A minibinder on the C-terminal domain of the DNA polymerase III beta subunit

The target surface covered here is a patchwork: a short helix, the edges of neighboring strands, and several loops that supply prolines, arginines and lysines. It belongs to the C-terminal domain of the DNA polymerase III beta subunit, the sliding clamp that holds the polymerase on DNA. The binder is a small helical protein of 66 residues.

Target sequence: MKDIVFQLGTPDANTFVRFAKAYIDQKSLRQVLTMAHGKIDGKMLYVQGADSHRAFKLALPLLSASVEHGEFLLSPPAGLFDKRSAYVEVTAGADATTYRSLNDSITLSIEKGNYPNLDGVWELKPANKASEKLETYFSPSLLASSLKAFDQKRPVKLTFTTDRAPVLITQGSAKAIVLPVRNPDKAAT

Starting design, which serves as the first reference: MKKEDFIEILKEFMEENPENLLEAFIEALFMLDEYADDFDEDEKKEIYEAIKDILNDIYEEMSKED

Co-folded model of the target and the binder:
Amino acid sequence: MKDIVFQLGTPDANTFVRFAKAYIDQKSLRQVLTMAHGKIDGKMLYVQGADSHRAFKLALPLLSASVEHGEFLLSPPAGLFDKRSAYVEVTAGADATTYRSLNDSITLSIEKGNYPNLDGVWELKPANKASEKLETYFSPSLLASSLKAFDQKRPVKLTFTTDRAPVLITQGSAKAIVLPVRNPDKAAT
Amino acid sequence: MKKEDFIEILKEFMEENPENLLEAFIEALFMLDEYADDFDEDEKKEIYEAIKDILNDIYEEMSKED
């Protein structure tokens, strides 16, 4: 695979870092899930990630790209890029991801594998059952970290369908699902 | 392996773990990838659509558990 080079505005690169930090489990036994999936389609980068409890998908505008179409893995960086950099240049290679900002360069190795097609999680059909009380239980730490990935200065939309289905969280072109936990009164033996 | 038999295996697998359904969905996709050589491109598309239908059917069934 030939390297793909693209540029994101720094705010969009940092959005990716926040979502990757919250939604990707670096200890996954499926090593490819420690990566993010990237897809370039025209002037947009689509990035996805998941663990056993939650998934995210972002649509980020590209400032530039070496290709009009491409799919690749991205090894996510651990920290945010300095907001004084106008953009971040990403080199998506088969063996490594390189992030280059104004005065800094970080190269991270890729865990190889076929990234699963997660599109089905975004295409869940809502249940048609109406409920007078929709009470849904969440891990507080999981929900809090999931929400912290979003822009904290703007509201998010939470879409609930049933007490068992994942909550859909949306804000602009960012979306995520987070699984509820069992009702603790029913989970007890 | 025949497509229909494989889909039934995937359905049984996903139905065993309704409380970890995102994980089960992702694992079913890895199973399809592991058996990709048994199926042509049309069959793989049909199996993928079946996995999505199974996921939706399980969520719909969970909503009826009152």
């Amino acid at each position: 695979m030939k390297d793909i080079v693209f540029q994101l505005g720094t705010p969009d690169a940092n959005t990716f870092v926040r979502f990757a930090k919250a939604y990707i489990d670096q200890k996954s036994l499926r090593q490819v899930l420690t990566m993010a999936h990237g897809k370039i389609d025209g002037k947009m980068l689509y990035v996805q990630g998941a663990d056993s409890h939650r998934a995210f998908k972002l649509a980020l505008p590209l400032l530039s790209a070496s290709v009009e179409h491409g799919e690749f893995l991205l090894s996510p960086p651990a920290g945010l890029f300095d907001k004084r950099s106008a953009y971040v240049e990403v080199t998506a290679g088969a063996d490594a991801t390189t992030y280059r900002s104004l005065n800094d360069s970080i190269t991270l190795s890729i865990e190889k594998g076929n990234y699963p097609n997660l599109d089905g999680v975004w295409e869940l059909k809502p249940a048609n059952k109406a409920s007078e009380k929709l009470e849904t239980y969440f891990s507080p730490s999981l929900l809090a970290s999931s929400l912290k990935a979003f822009d904290q200065k703007r509201p998010v939309k939470l879409t609930f369908t049933t007490d068992r289905a994942p909550v859909l969280i949306t804000q602009g072109s960012a979306k995520a699902i987070v699984l509820p936990v069992r009702n603790p009164d029913k989970a007890a033996t | 392996m025949k497509k229909e038999d494989f889909i039934e295996i995937l359905k049984e697998f996903m139905e065993e773990n309704p409380e970890n359904l995102l994980e089960a969905f992702i694992e079913a996709l890895f199973m399809l990838d592991e058996y990709a050589d048994d199926f042509d491109e049309d069959e793989k598309k049909e199996i993928y659509e079946a996995i999505k239908d199974i996921l939706n059917d399980i969520y719909e069934e969970m909503s009826k558990e009152d």

All structures and binding outcomes described here are computed by models; none has been measured.

In the starting model, helix 2 and helix 3 of the binder do most of the contacting. Along helix 2, Leu22 covers target residues His53, Arg54, Ile177 and Leu179, while Phe25 and Ile26 reach Leu118, Gly120 and Val121. Further along, Leu29 and Phe30 meet Pro116, and Glu27 and Glu34 both form salt bridges with target Arg30. On helix 3, Tyr48 sits over target Asn117, Lys52 pairs with Glu123, and Leu55, Asn56 and Tyr59 line up along Leu124 and its neighbors. Each candidate below replaces one binder residue in the current reference, and a candidate becomes the new reference only if its predicted affinity increases.

1. Candidate D66N replaces the aspartate at the binder's C-terminal end with asparagine. Predicted affinity stays about the same, so the reference is unchanged. Asp66 forms a salt bridge with target Lys129. Asn66 has no charge to offer, and it makes only slight contact with target Asp163 and Lys186. Losing a salt bridge without a visible penalty suggests that this one, at the very end of the chain, contributes little in the model.

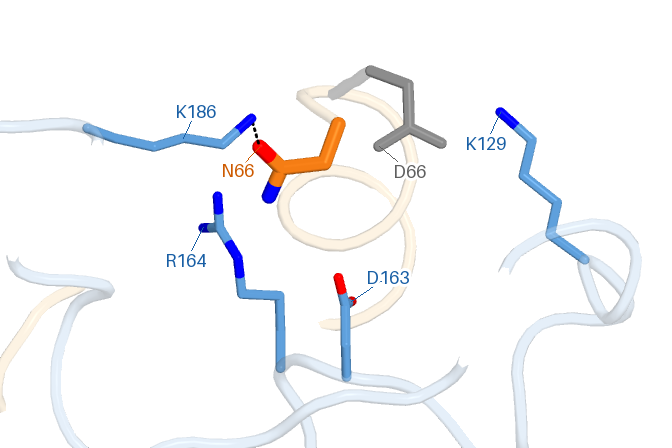
Close-up of D66N, with the old side chain in gray, the new one in orange and target residues Lys129, Asp163, Arg164 and Lys186 in blue. Here and below, any dashes link polar atoms that lie close in one sampled model; the text follows the consensus of the predictions, so the two can differ.

2. Candidate S63Y puts a tyrosine in place of the serine near the end of helix 3. There is no clear change in predicted affinity, and the reference stays as it was. Ser63 makes only light contact with target Ala127 and Thr162. Tyr63 lies more fully against Thr162, and the backbone of neighboring Met62 gains a hydrogen bond to target Arg164. The added contact does not translate into a better prediction, perhaps because a large side chain at this edge gains little from a small, polar partner.

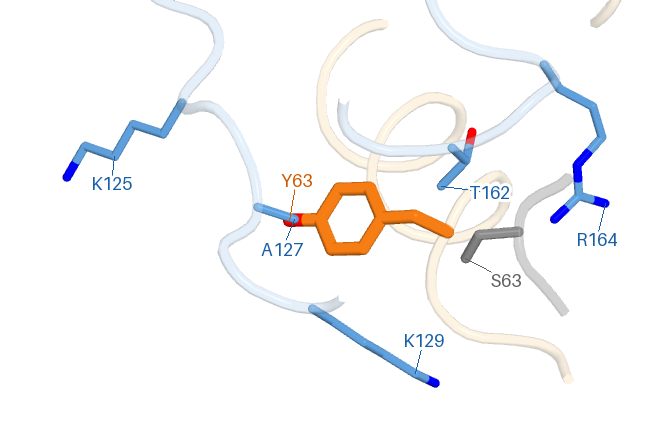
Close-up of S63Y with target residues Lys125, Ala127, Lys129, Thr162 and Arg164.

3. Candidate E23G exchanges the glutamate early in helix 2 for glycine. Predicted affinity increases, and G23 is carried forward in the new reference. Glu23 rests against target Ser52, whereas Gly23, with no side chain, hardly meets it. Elsewhere, Leu55 of the binder gains contact with target Gly120. Glycine usually makes a helix less stable, so the gain is not an obvious one. A likely reading is that the glutamate's bulk or charge is unwelcome beside Ser52, though this replacement removes both at once and cannot separate them.

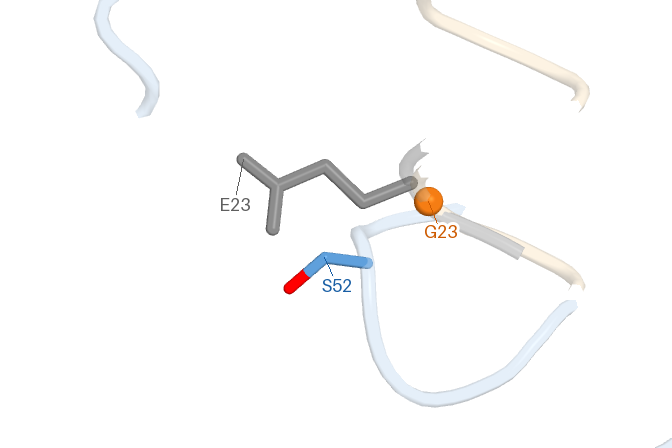
Close-up of E23G with target residue Ser52.

4. Candidate N56F turns the asparagine in the middle of helix 3 into phenylalanine. Again predicted affinity increases, and F56 joins G23 in the reference. Asn56 has only light contact with target Leu124 and Lys125 in this model. Phe56 covers Gly120, Glu123 and Leu124, although binder Tyr59 gives up its contact with Ala165. The probable reason is size and polarity: a broad nonpolar ring can cover Leu124 in a way that a short polar side chain cannot.

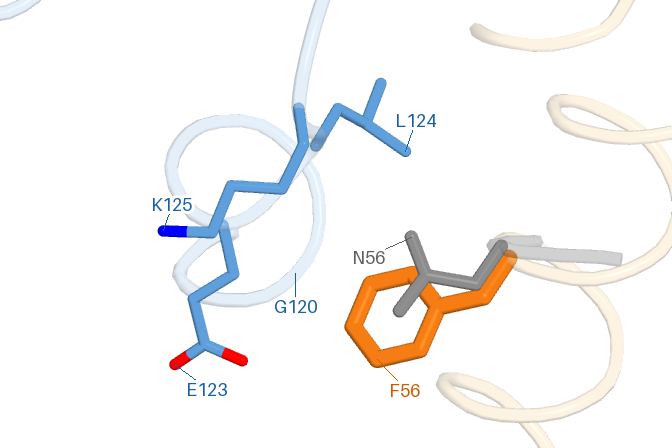
Close-up of N56F with target residues Gly120, Glu123, Leu124 and Lys125.

5. Candidate S63D returns to position 63, near the end of helix 3, this time with aspartate. Predicted affinity decreases sharply, and serine stays. In the current reference the backbone of Ser63 hydrogen-bonds to target Lys129. That bond disappears in the candidate, and Asp63 lies against Ala127 and Thr162 instead. Phe56 also loses its contact with Gly120, and Phe25 its contact with Leu118. Because neutral tyrosine is tolerated here, the negative charge is the likelier problem, as neither Ala127 nor Thr162 can pair with it. The contacts do not fully account for so large a drop.

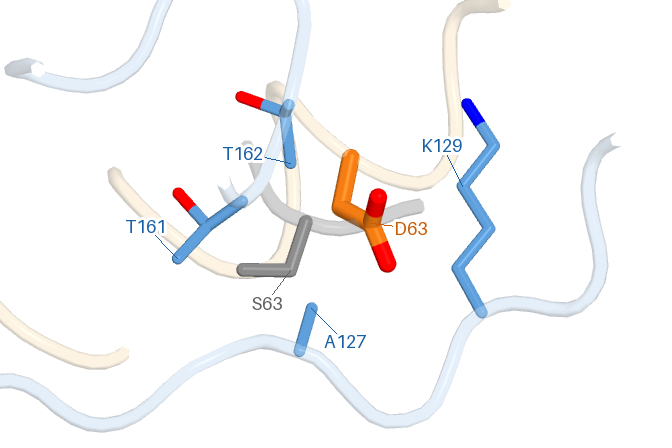
Close-up of S63D with target residues Ala127, Lys129, Thr161 and Thr162.

6. Candidate Y48D substitutes aspartate for the tyrosine near the start of helix 3. Predicted affinity decreases, so Tyr48 is kept. The tyrosine does three things at target Asn117: its side chain hydrogen-bonds to the residue's backbone and to its side chain, and its ring lies against it. Asp48 keeps only the side-chain hydrogen bond. Farther along the helix, Met62 and Lys64 lose backbone hydrogen bonds to Arg164. Aspartate is smaller and has no ring, which probably leaves Asn117 poorly covered.

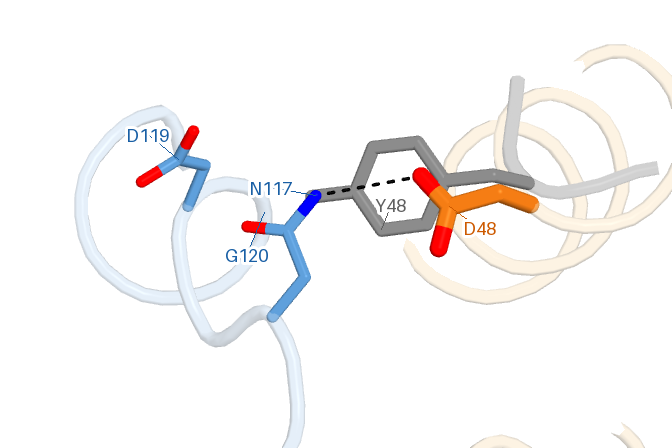
Close-up of Y48D with target residues Asn117, Asp119 and Gly120.

7. Candidate L29F enlarges the leucine in the middle of helix 2 to phenylalanine. Predicted affinity decreases, and the leucine remains. Leu29 sits against target Pro116; Phe29 touches both Pro116 and Asn117, and Ile26 gains contacts with Leu33 and Pro116. Yet Tyr48 loses its hydrogen bond to the backbone of Asn117, and two backbone hydrogen bonds to Arg164 vanish. More contact at the edited position does not mean a better prediction. The ring may simply be too large for this spot, at the expense of its neighbors.

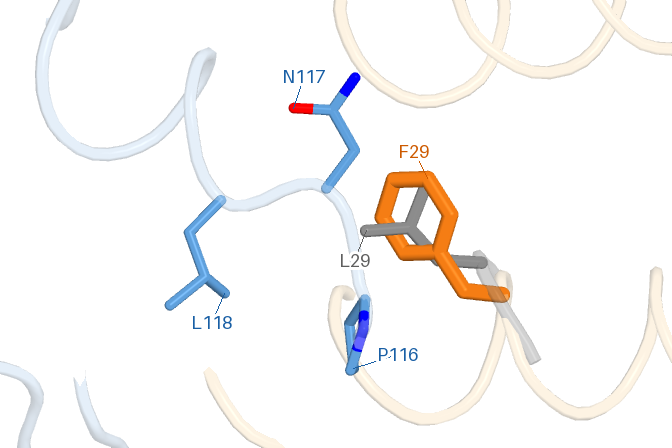
Close-up of L29F with target residues Pro116, Asn117 and Leu118.

8. Candidate E27V replaces a glutamate of helix 2 with valine. This time predicted affinity falls by a large margin, and Glu27 stays in the reference. Glu27 forms a salt bridge with target Arg30, while Val27 has no lasting contact with the target. Glu34, a second binder residue paired with Arg30, loses its salt bridge as well. The likely cause is electrostatic: valine is uncharged and cannot balance the arginine.

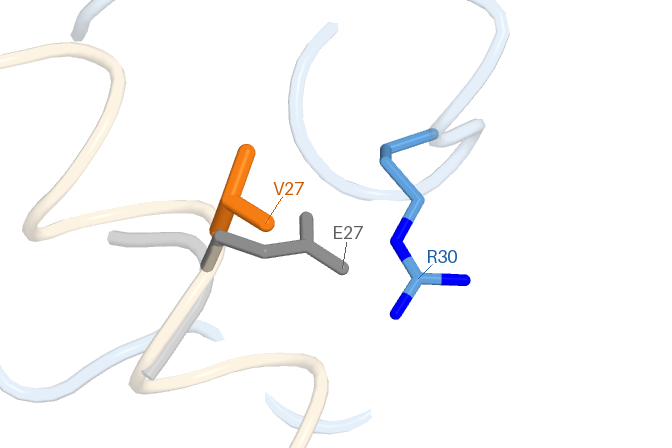
Close-up of E27V with target residue Arg30.

9. Candidate L29A shortens the leucine in the middle of helix 2 to alanine. Predicted affinity drops steeply, and the reference does not change. Where Leu29 covers target Pro116, Ala29 only grazes Pro116 and Asn117. Other contacts shift too: Leu55 and Phe56 both leave Gly120, while Phe25 moves from Leu118 to Gly120. Alanine is probably too small to fill the space beside the proline. Since phenylalanine also lowers the prediction at this position, though less severely, leucine looks like the right size among the three.

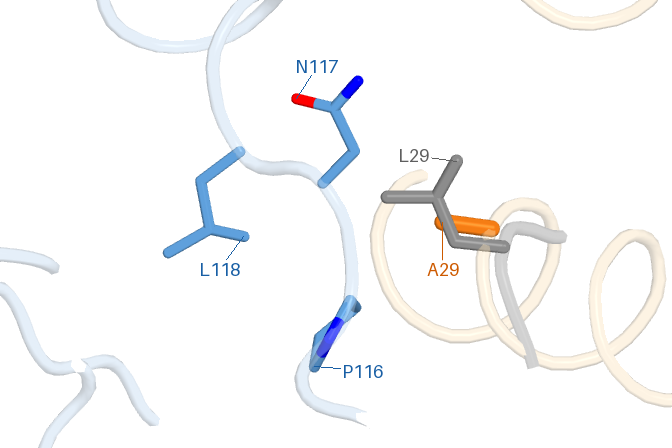
Close-up of L29A with target residues Pro116, Asn117 and Leu118.

10. Candidate L55Q swaps a leucine of helix 3 for glutamine. Predicted affinity decreases, and Leu55 is retained. The leucine contacts target Gly120 and Leu124; the glutamine keeps only Leu124. Phe56 also loses Gly120, and Tyr48 loses a hydrogen bond to Asn117. Glu19 gains a salt bridge with Arg164, but this does not rescue the candidate. A polar side chain is a weaker match for Leu124 than a nonpolar one, which plausibly explains the loss.

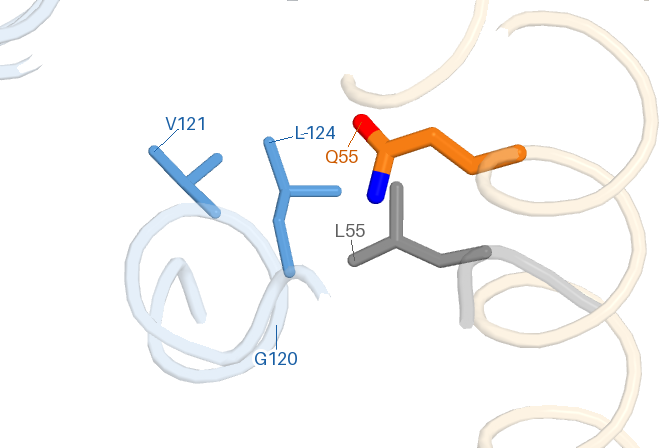
Close-up of L55Q with target residues Gly120, Val121 and Leu124.

11. Candidate G23E puts glutamate back at position 23, early in helix 2, now with Phe56 present. Predicted affinity decreases by a wide margin, so the glycine stays. Glu23 again lies against target Ser52, where Gly23 makes little contact. Phe56 loses its hold on Gly120, and a backbone hydrogen bond from Glu61 to Arg164 is gone. Both comparisons at this position favor glycine, in two different backgrounds, which supports the idea that the glutamate's bulk or charge is a poor fit near Ser52.

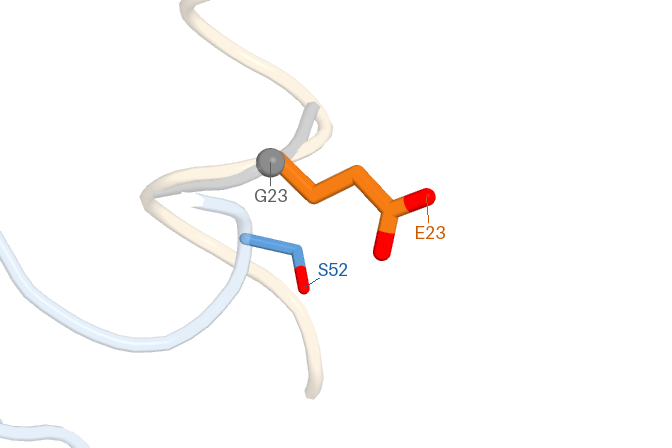
Close-up of G23E with target residue Ser52.

12. Candidate M62W changes the methionine near the end of helix 3 to tryptophan. The result is a large decrease in predicted affinity, and the methionine is kept for now. Met62 lies against target Arg164 while its backbone hydrogen-bonds to Thr162 and Arg164. Trp62 touches Arg164 and Ala165, but both backbone hydrogen bonds are lost, as are those from Glu61 and Lys64 to Arg164. The bulk of tryptophan probably prevents this end of the helix from settling as closely.

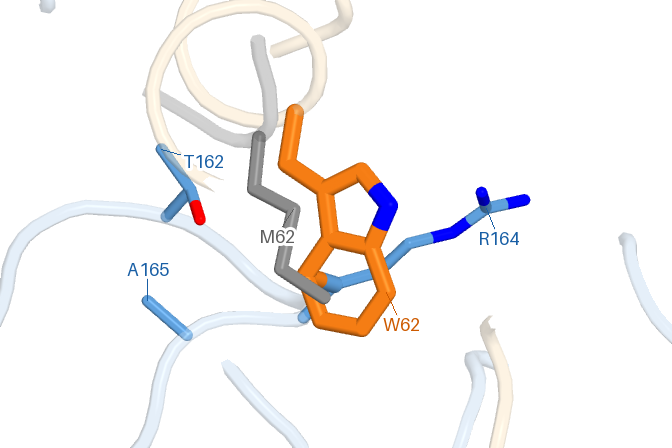
Close-up of M62W with target residues Thr162, Arg164 and Ala165.

13. Candidate M62L tries leucine at the same position near the end of helix 3. Predicted affinity increases, and L62 enters the reference alongside G23 and F56. Leu62 covers target Arg164 and Ala165, and its backbone keeps the hydrogen bond to Thr162 while losing the one to Arg164. Glu19 gains a salt bridge with Arg164, and Leu22 gains contact with Ala55. Leucine is nonpolar and compact, so it can plausibly cover Ala165 without the crowding suspected for tryptophan.

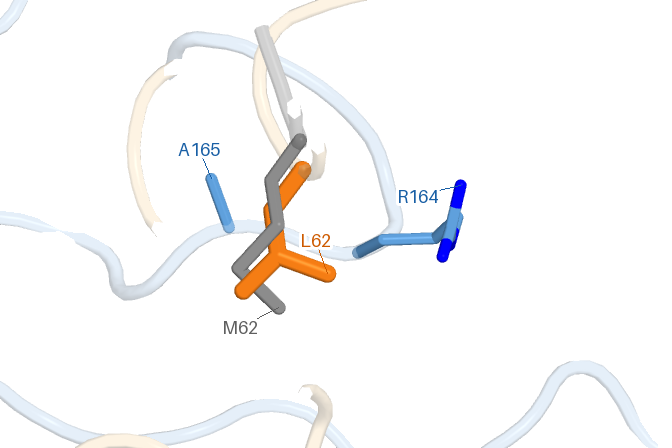
Close-up of M62L with target residues Arg164 and Ala165.

14. Candidate Y48F removes only the hydroxyl group from the tyrosine near the start of helix 3. Predicted affinity decreases greatly, and Tyr48 remains. Phe48 still rests on target Asn117, but both side-chain hydrogen bonds, to the backbone and to the side chain of that residue, are gone. Glu19 also loses its salt bridge with Arg164, and Leu22 its contact with Ala55. Because the ring is still there, the hydroxyl and its hydrogen bonds are the likeliest source of the loss.

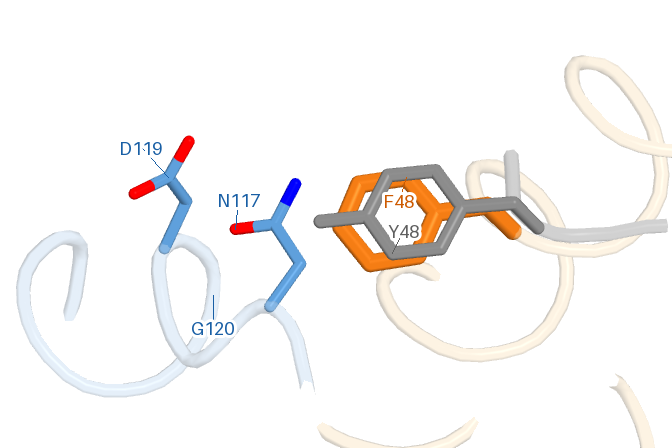
Close-up of Y48F with target residues Asn117, Asp119 and Gly120.

15. Candidate N20Y places a tyrosine where asparagine stands in the loop just before helix 2. Predicted affinity is essentially unchanged, and the asparagine stays. Both side chains make only marginal contact with target Ser52 and Leu179. Nearby, Leu22 trades Ala55 for His53. Even a large aromatic side chain finds little to hold here, which suggests that the position lies at the margin of the interface.

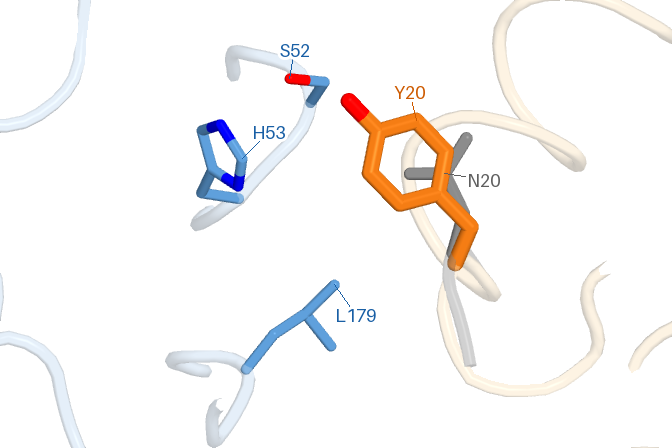
Close-up of N20Y with target residues Ser52, His53 and Leu179.

16. Candidate E27K reverses the charge at position 27 in helix 2, from glutamate to lysine. Predicted affinity decreases sharply, and the glutamate is retained. The salt bridge between Glu27 and target Arg30 is replaced by two positive charges close together. Glu19 loses its salt bridge with Arg164, and contacts of Leu22 and Tyr59 are also lost. Repulsion between like charges is the natural inference, and it agrees with the loss seen when valine removes the charge altogether.

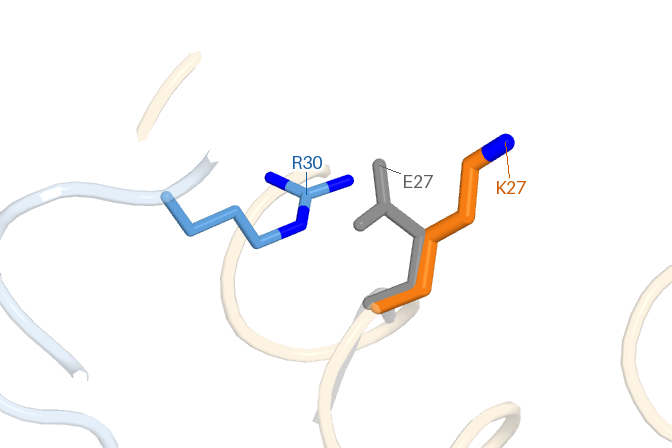
Close-up of E27K with target residue Arg30.

17. Candidate E34Y replaces the glutamate toward the end of helix 2 with tyrosine. Predicted affinity decreases by a large amount, and Glu34 stays. Glu34 forms a salt bridge with target Arg30; Tyr34 finds no stable partner on the target. Leu22 also loses contact with Ala55. Glu27 still pairs with Arg30, so one acidic residue alone does not seem to be enough in the model. The missing negative charge is the probable reason.

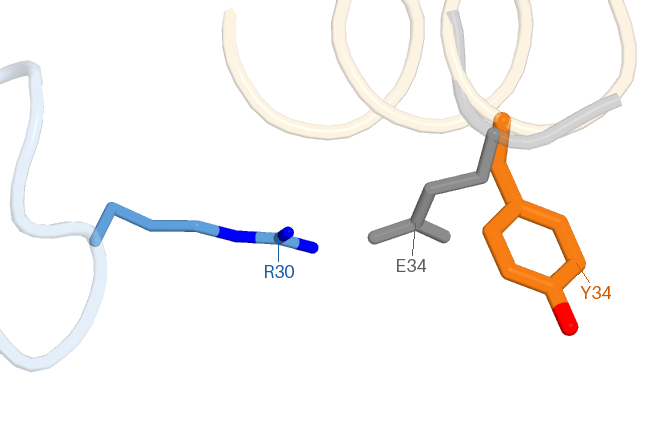
Close-up of E34Y with target residue Arg30.

The best design overall is therefore the reference that carries E23G, N56F and M62L. Its predicted affinity is far higher than that of the starting design, and the model places its interface with confidence.

Sequence of the best design: MKKEDFIEILKEFMEENPENLLGAFIEALFMLDEYADDFDEDEKKEIYEAIKDILFDIYEELSKED

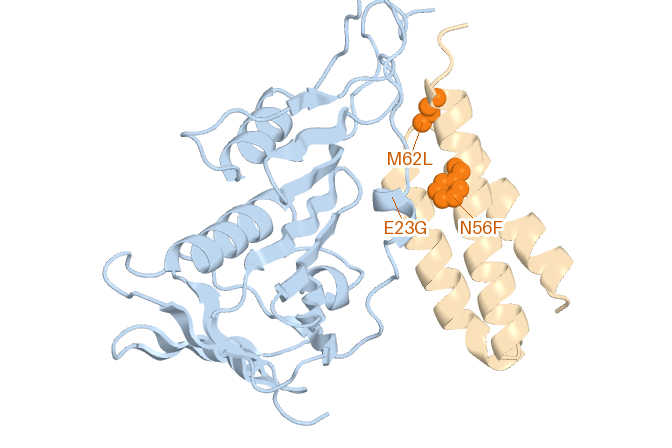
The whole final complex, with the target in pale blue, the binder in pale orange and the side chains that differ from the start shown as orange spheres.

What does this target want from a binder? The predictions favor a nonpolar stripe flanked by well-placed charges. At position 29, beside target Pro116, leucine does better than either alanine or phenylalanine, so size matters in both directions. At position 55 leucine is preferred to glutamine, and at position 56 phenylalanine is preferred to asparagine; both face Gly120 and Leu124, where nonpolar cover appears to pay. At position 62, near Arg164 and Ala165, leucine is favored over methionine, and tryptophan is best avoided.

Target Arg30 calls for negative charge. Glutamates at positions 27 and 34 both appear to matter, and neutral or positive replacements there are predicted to be costly. Target Asn117 favors a tyrosine at position 48, which supplies both a ring and a hydroxyl group; neither aspartate nor phenylalanine makes up for it.

Near Ser52, the predictions favor glycine over glutamate at position 23, although whether bulk or charge is to blame remains open. At position 63, serine and tyrosine are equally acceptable, but aspartate is not. Positions 20 and 66 tolerate the single replacement tried at each, so they offer little leverage on present evidence. Other contacts, such as those of Phe25, Phe30, Asp33, Lys52 and Tyr59, persist in the best model but have not been tested by replacement, so their importance is only presumed.

The broader lesson is that a new contact is not a gain in itself. Several replacements touch more of the target and are still predicted to bind less well, often while neighboring contacts are lost.